# Mutating a nanobody against a DUF2911 protein

Target, a DUF2911 domain-containing protein from the Bacteroidota/Chlorobiota group (possibly a single domain of it): MAGGHDGAEHAMHQNMPPMRANDSARPSPNAGVMQTIGTTTVMVHYSRPSAKGRTIFASSDDALVPLGKVWRTGANEATAVSFSGDVMIGGETLPAGTYGLFTIPGESEWTIIFNNVAEQWGSMGYDEAEDALRVMAAPISGGPAQEQFEISFENVTAEGGVMVLAWDDVRVPVSISVAG

Starting nanobody: QVQLVESGGGLVQAGGSLRLSCAASGRTLKNYVFGWFRQAPGKEREIVGAIDLGFDDTYYADSVRGRVTISRDYAQNTVYLQMNSLKPEDTAVYYCAAGRGFIASAKDFLKGADYWGQGTQVTVSS

This is the structural model for those sequences.
């Protein structure tokens, strides 16, 4: 969004996640990541909570992110992701656009949710009737603990890449491919 | 076994302030989301704001944004709603509710919260 011109305002609204509030220092700082895959730009805006020695993904009463319940995939406002072109997520088609990114953590399988309403205050505004796509991803557990939640991209080629949701000892790879 | 009890309501003149309390008894509701809701006569119950005790973040409905603050007293297992610059349209019964983990939506919170308080009346006179 830098640069001295707003001439792409309409196109940027379609291809940019919502701006996040920055009127005070947040306990879970705002973050973003941009990745080009082929000619498609993927842009994510989110906030990065810290583990702080807490139980994160579990069924126990003290879990921060209980299994089986929807999570805004971050902190503060719900994570939002935009795609400048049509993509395939986990083998399923998702049109270009900006989506809220929600997840339902599970022990052996996570549900990855792309929701048509990208501007949501936490997941308090989440409505499953607005889901554009739900795909499943298998978590990888037991790795080195990661203190801050992170969304990153790995194994990027001209045809695809892997969006990785990582926090604590859990990594959730989500395959993304683009039209060749 | 958990009970939520709201207090702090009352009659106040427009422009005034009130602090509502939501005290949780029984066990500690660690990592719960506490929501403040209100219901005026003849209207549907609506969210005022919420605090996520796990992620330590807050959010507020547009109708009250800038006039309210939600906070907590960890030692007293209590969540507060500080309301300032009160208007007659803020007159309502105010409820607190608590839901386990991250609550997906205000609609889901209304439908599926684990605990609700009895409510406390706030009346704002002109």
């Amino acid at each position: 969004m830098a640069g001295g011109h707003d001439g792409a305002e309409h196109a940027m609204h379609q291809n940019m996640p919502p701006m996040r509030a920055n009127d005070s220092a947040r306990p879970s700082p705002n973050a973003g990541v941009m990745q080009t895959i082929g000619t498609t730009t993927v842009m994510v805006h989110y906030s990065r909570p810290s583990a702080k020695g807490r139980t994160i993904f579990a069924s126990s009463d003290d879990a921060l992110v209980p299994l089986g319940k929807v999570w805004r995939t971050g902190a503060n406002e719900a994570t939002a992701v935009s795609f400048s072109g049509d993509v395939m997520i986990g083998g399923e088609t998702l049109p270009a656009g900006t989506y809220g990114l929600f997840t339902i953590p599970g022990e052996s399988e996570w549900t990855i949710i792309f929701n048509n309403v990208a501007e949501q205050w936490g997941s308090m505004g989440y409505d499953e009737a607005e889901d554009a796509l739900r795909v499943m991803a298998a978590p990888i557990s037991g790795g080195p603990a990661q203190e801050q939640f992170e969304i990153s991209f790995e194994n990027v080629t001209a045809e695809g890449g892997v969006m990785v949701l990582a926090w604590d000892d859990v990594r959730v790879p989500v395959s993304i491919s683009v039209a060749g | 076994q958990v009970q939520l009890v709201e207090s702090g309501g009352g009659l106040v003149q427009a422009g005034g302030s009130l602090r509502l309390s939501c005290a949780a008894s029984g066990r500690t509701l660690k990592n719960y989301v506490f929501g403040w809701f209100r219901q005026a006569p003849g209207k549907e119950r609506e969210i005022v704001g919420a605090i996520d005790l796990g992620f330590d973040d807050t959010y507020y409905a547009d109708s009250v944004r800038g006039r309210v603050t939600i906070s907590r007293d960890y030692a007293q297992n209590t969540v507060y709603l500080q309301m300032n610059s009160l208007k007659p349209e803020d007159t309502a019964v105010y409820y607190c509710a608590a839901g386990r983990g991250f609550i997906a939506s205000a609609k889901d919170f209304l439908k599926g919260a684990d605990y609700w308080g009895q409510g406390t009346q706030v009346t704002v006179s002109s």

The site consists mostly of target loops. The binder's CDR2 meets a hydrophobic patch around the target's L64 and W71, with R72 alongside, while CDR3 lies against the target's W121–Y126 stretch. Numbering is sequential along each chain, with no antibody scheme. All structures and outcomes here are computed predictions, untested by experiment.

## Round 1: F55S + D56Q + S105R

Problem: The binder's F55 packs against the target's P49, L64, V65, W71, R72, A75 and W167. Binder D56 grazes target P27, and binder S105 rests on target G125 and Y126, hydrogen-bonding to the latter's backbone. What happens when all three change?

Solution: The variant is expected to be a much weaker binder than the start, and has no reliable pose. Serine probably cannot fill the ring's space, though the other mutations may contribute.

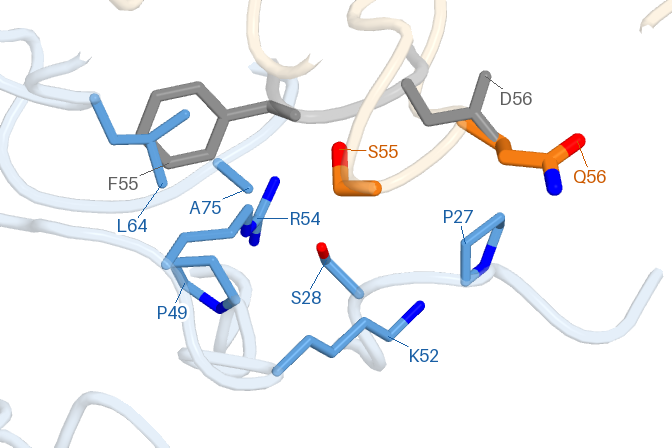
F55S and D56Q near target P27, P49 and L64, with old side chains gray, new ones orange and target residues blue. Only one of the repeated predictions is pictured each time, with dashes for its possible hydrogen bonds; the discussion ignores those that don't recur across predictions.

## Round 2: A50G + F55R + D57Q

Problem: Binder A50 has no steady contact and F55 occupies the hydrophobic patch. Binder D57 forms a salt bridge with target R72 and a hydrogen bond to the target's N76 backbone. How does this combination fare?

Solution: It is predicted to weaken binding greatly, and cannot be placed with confidence. Removing a negative charge and adding a positive one near target R72 is plausibly unfavorable, as is losing the ring.

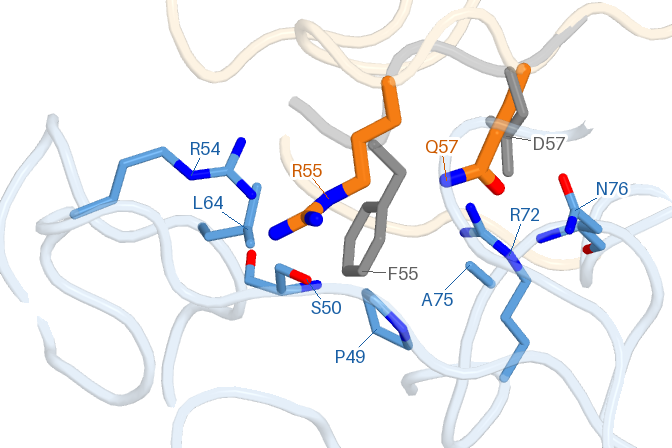
F55R and D57Q, laid onto the earlier pose, near target L64, R72 and N76.

## Round 3: G101H

Problem: Binder G101 only brushes target P66. What does a histidine do here?

Solution: Predicted affinity is essentially unchanged, so the start remains the best design so far. The histidine packs against target P66, apparently adding little.

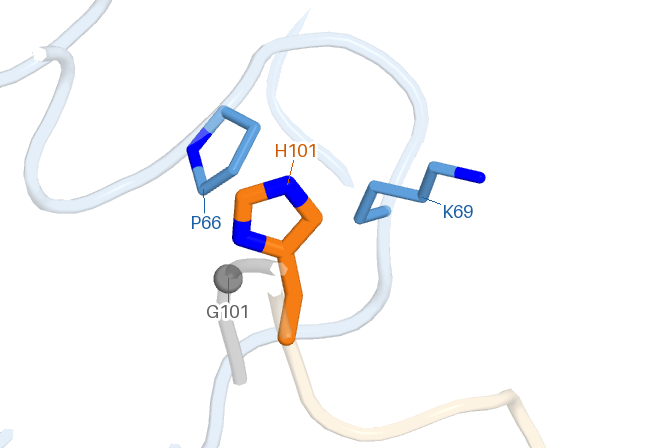
G101H beside target P66 and K69.

## Round 4: F55Q

Problem: Binder F55 sits among target P49, L64, W71, W167 and their neighbors. What follows from changing it alone to glutamine?

Solution: This mutation is expected to reduce affinity sharply. Glutamine touches target L64 and hydrogen-bonds to R72, but the remaining packing disappears, as does binder S105's bond to target Y126. A polar contact seems a poor substitute for broad aromatic packing.

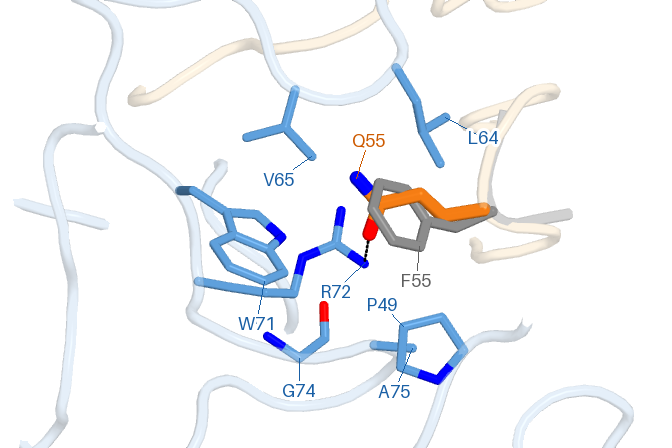
F55Q among target P49, L64, W71 and R72.

## Round 5: F102A + A106G + F109W

Problem: Binder F102 packs against target W71, R72 and S123. Binder A106 shares a backbone hydrogen bond with target M124, which binder F109 also touches. What comes of changing all three?

Solution: The result is expected to be a stronger binder and becomes the best design so far. Binder A102 makes a backbone hydrogen bond with target V70, while G106 and W109 touch the target only lightly. Binder V33 and A50 now pack against target M124. CDR3 may be settling differently, but no single mutation can be credited.

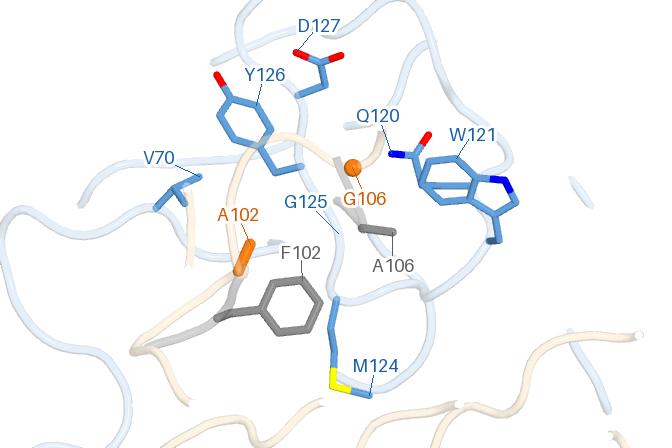
F102A and A106G near target V70, M124 and Y126, with the old binder laid onto the new pose.

## Round 6: K107G

Problem: Binder K107 barely reaches target D127. Does removing its side chain matter?

Solution: Binding is predicted to stay about the same, and the mutation is not kept. Glycine is similarly marginal against target D127, suggesting that the lysine's charge contributes little.

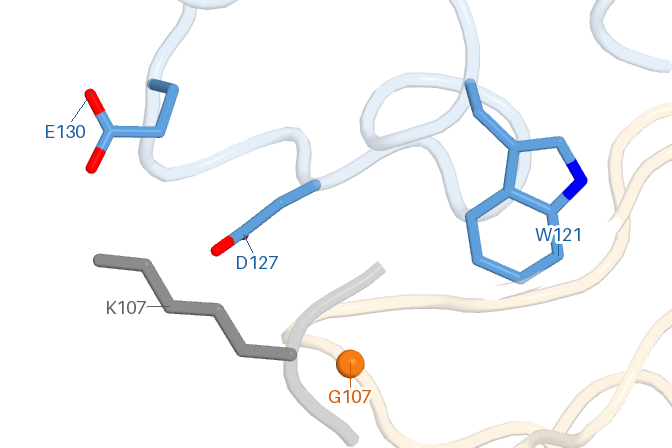
K107G near target W121, D127 and E130.

## Round 7: R27G + D52Q + S105L

Problem: Binder R27 and D52 form salt bridges with target D61 and R72, respectively. Binder S105 now skims target Y126 and D127. What is the effect of replacing them?

Solution: A far weaker binder is expected. Binder G27 loses contact, Q52 holds target R72 by only a hydrogen bond, and L105 packs against target M124. Binder F55 also loses target W71. The missing charge pairs are a plausible cause.

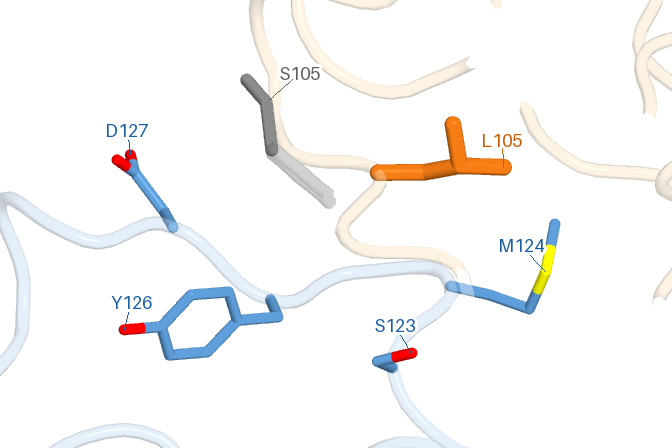
S105L near target M124, Y126 and D127.

## Round 8: D52E + F55L + T58V

Problem: Binder D52 pairs with target R72, F55 fills the hydrophobic patch, and T58 has no steady partner. How do these fairly conservative mutations fare?

Solution: Together they are predicted to weaken binding greatly. Binder E52 keeps the salt bridge and V58 grazes the target, but L55 retains only target P49 and L64. Leucine probably lacks the ring's reach, although its effect is not isolated.

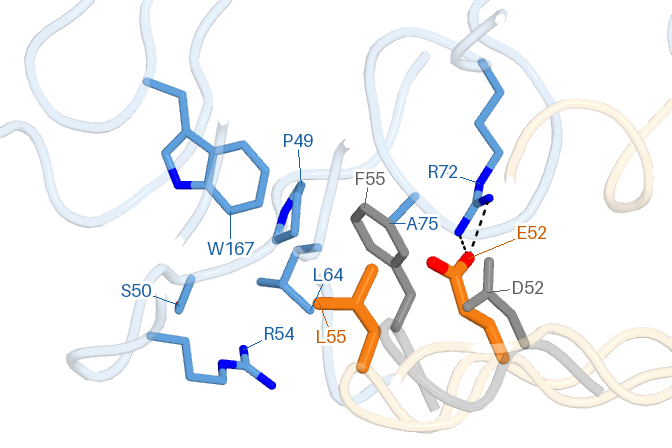
F55L and D52E near target P49, L64, R72 and W167.

## Round 9: G101H

Problem: In the round 5 design, binder G101 lightly touches target V70. What does histidine do in this setting?

Solution: No real change in affinity is expected, and the mutation is set aside. Histidine only brushes target L64, P66 and S123. Neighboring binder R100 trades target P66 and K69 for D61, so gains and losses may cancel.

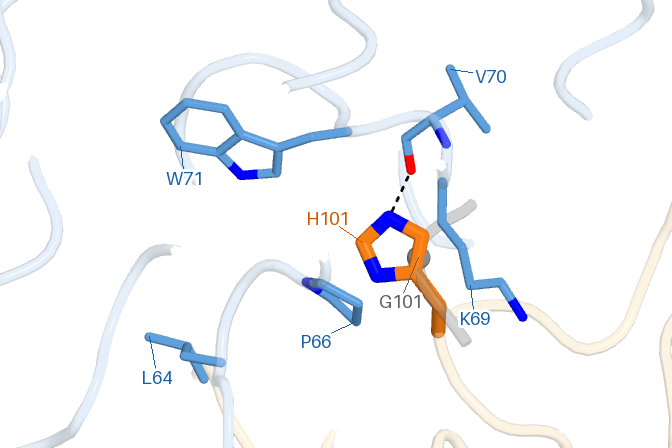
G101H near target L64, P66 and V70.

## Round 10: G101H + A104G + K107G

Problem: Binder G101, A104 and K107 make only glancing contact with target V70, Y126 and D127, respectively. What happens when they change together?

Solution: The combination is expected to enhance affinity, making it the best design so far. Binder H101 packs against target P66, G104 stays peripheral, and G107 forms a backbone hydrogen bond with target Y126. Binder V33 and D52 gain packing against target W121. G101H and K107G were each neutral alone, so either A104G or cooperation among the mutations may be responsible, perhaps through a more pliable loop.

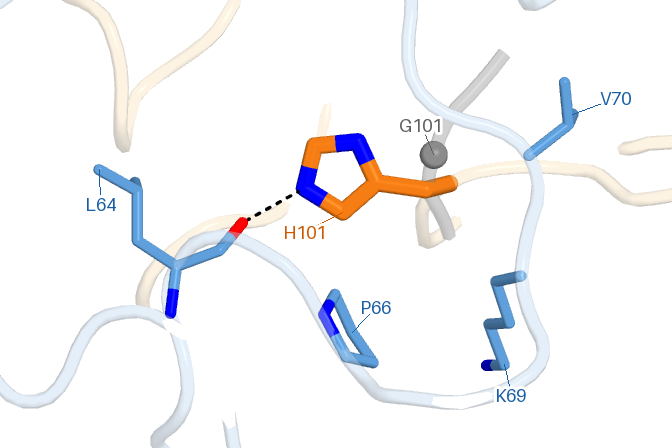
G101H near target L64, P66, K69 and V70.

## Round 11: V33S

Problem: Binder V33, in CDR1, packs against target W121 and M124. How does serine compare?

Solution: The variant is expected to be a weaker binder and is dropped. Serine makes no steady contact, and binder I103 shifts from target K69 and V70 to S123. The tryptophan and methionine likely prefer a nonpolar partner.

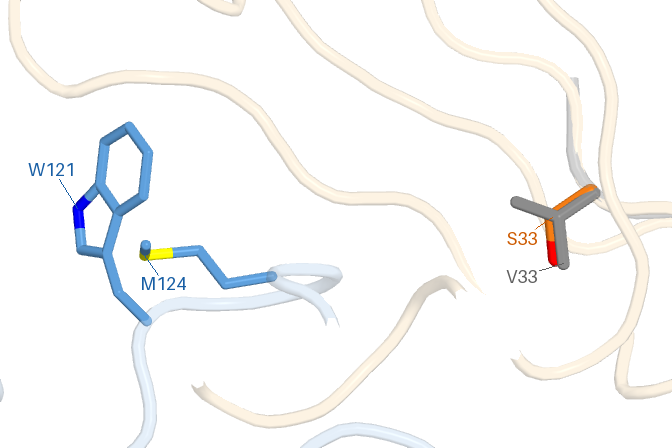
V33S beside target W121 and M124.

## Round 12: I103V + G104A + G107K

Problem: Binder I103 packs against target G68, K69 and V70. Binder G104 grazes target Y126 and E128, and G107 bonds to the target's Y126 backbone. What if isoleucine is shortened and both glycines revert?

Solution: These mutations are expected to reduce affinity, so the round 10 design stays. Binder V103 barely reaches target K69 and V70, A104 makes a backbone hydrogen bond with target E128, and K107 rests on target D127. The contacts give no clear explanation, though losing the glycines may restrict the loop.

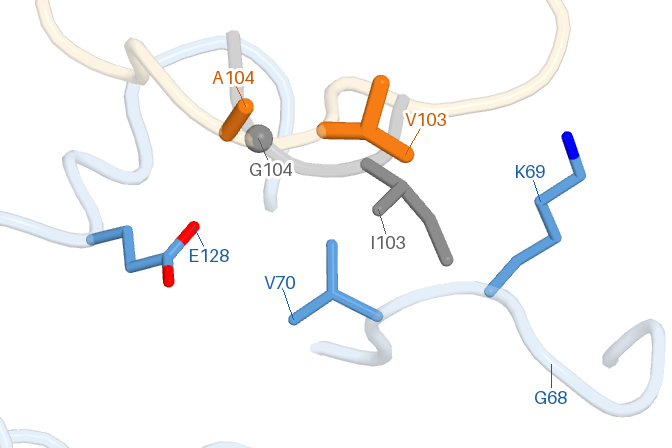
I103V and G104A near target K69, V70 and E128.

## Round 13: D52P + F55V + H101L

Problem: Binder D52 pairs with target R72 and touches W121. Binder F55 occupies the hydrophobic patch, and H101 leans on target P66. How do nonpolar replacements fare?

Solution: Binding is predicted to weaken severely, with no dependable pose. Proline cannot form the salt bridge and may distort CDR2, while valine is probably too small for the patch.

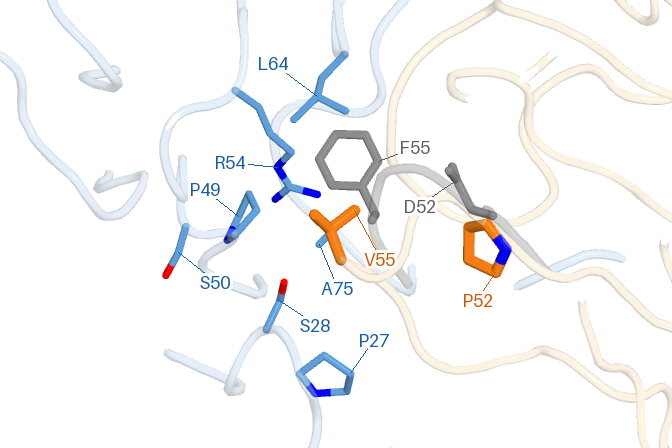
F55V and D52P near target P49, R54, L64 and A75.

## Round 14: I103V

Problem: Binder I103 lies against target G68, K69 and V70. What does valine do with both glycines left in place?

Solution: I103V is predicted to strengthen binding and gives the best design so far. Valine only brushes target M124 and Y126. Binder A102 gains packing against target Y126, and G106's backbone bonds to target D127 as G107's bond to Y126 disappears. The benefit probably comes from a repositioned loop, which also points to the glycine reversions as the trouble in round 12.

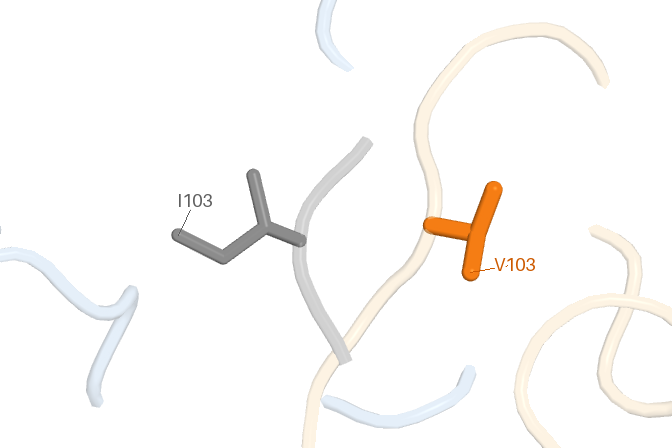
I103V, with the old binder laid onto the new pose and no target residue close enough to draw.

## Round 15: T58I + S105E + G107L

Problem: Binder T58's backbone hydrogen-bonds to target W121. Binder S105 skims target D127 and E128, and G107 skims target G125 through D127. What do larger side chains do here?

Solution: A much weaker binder is expected. Binder I58 barely touches target W121, L107 has no steady contact, and G106 loses its bond to target D127. Binder E105 lies close to target E128, so charge repulsion may contribute.

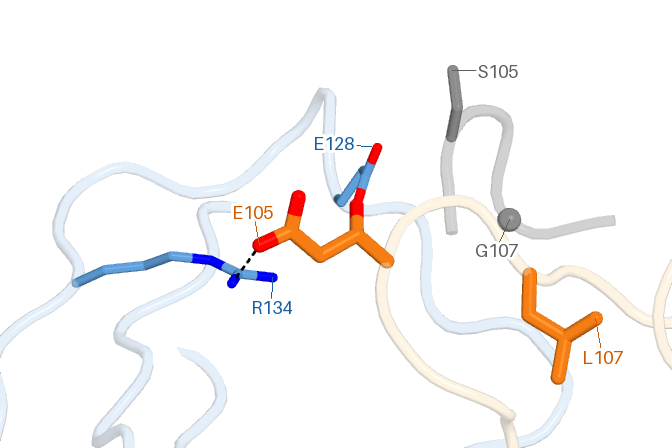
S105E and G107L near target E128 and R134, with the old binder laid onto the new pose.

## Round 16: N31T + D52S + D57Q

Problem: Binder N31 touches target L64 and bonds to the target's D62 backbone. Binder D52 and D57 both pair with target R72 and pack against W121, and D57 also bonds to target N76. What happens with uncharged polar replacements?

Solution: They are expected to reduce affinity greatly, and no trustworthy pose emerges. Target R72 losing both acidic partners is a likely reason, though N31T may share the blame.

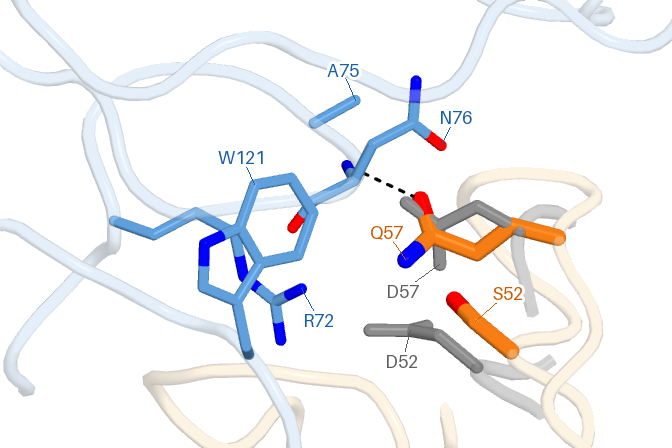
D57Q and D52S near target R72, N76 and W121.

## The final design

The best design overall comes from round 14 and carries G101H + F102A + I103V + A104G + A106G + K107G + F109W, all in CDR3. It is expected to be a much stronger binder than the start, and its interface is predicted with confidence.

Final sequence: QVQLVESGGGLVQAGGSLRLSCAASGRTLKNYVFGWFRQAPGKEREIVGAIDLGFDDTYYADSVRGRVTISRDYAQNTVYLQMNSLKPEDTAVYYCAAGRHAVGSGGDWLKGADYWGQGTQVTVSS

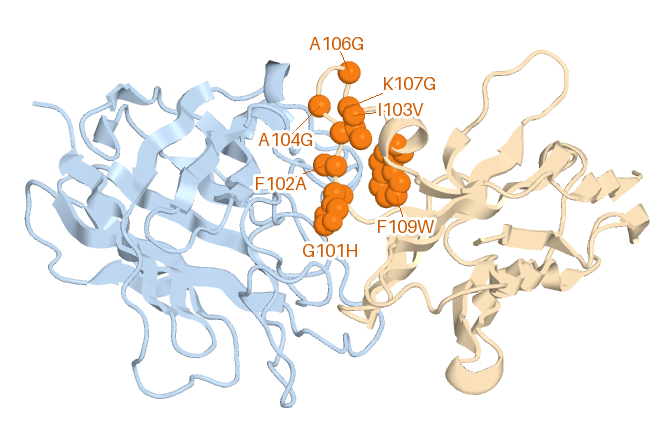
The whole final complex, with the target pale blue, the binder pale orange and side chains that differ from the start as orange spheres.

## What this target wants

The predictions favor phenylalanine at binder position 55, filling the patch around target P49, L64, W71 and W167. Every variant replacing it fares far worse, including F55Q alone. They also favor aspartates at binder 52 and 57 facing target R72, although these were only changed alongside other residues.

Target W121 and M124 suit nonpolar partners, notably binder V33, supported by A50, Y59 and W109. Binder N31, G54 and R100 add hydrogen bonds around the target's R54 and D61–A63.

In CDR3, the predictions favor small residues: alanine at 102, valine at 103 and glycines at 104, 106 and 107. These appear to let the loop settle against target M124–D127, though only the valine shows a benefit alone. The changes to avoid are losing the ring at binder 55, serine at 33, removing the acids facing target R72 and, more tentatively, placing an acid at 105 near target E128.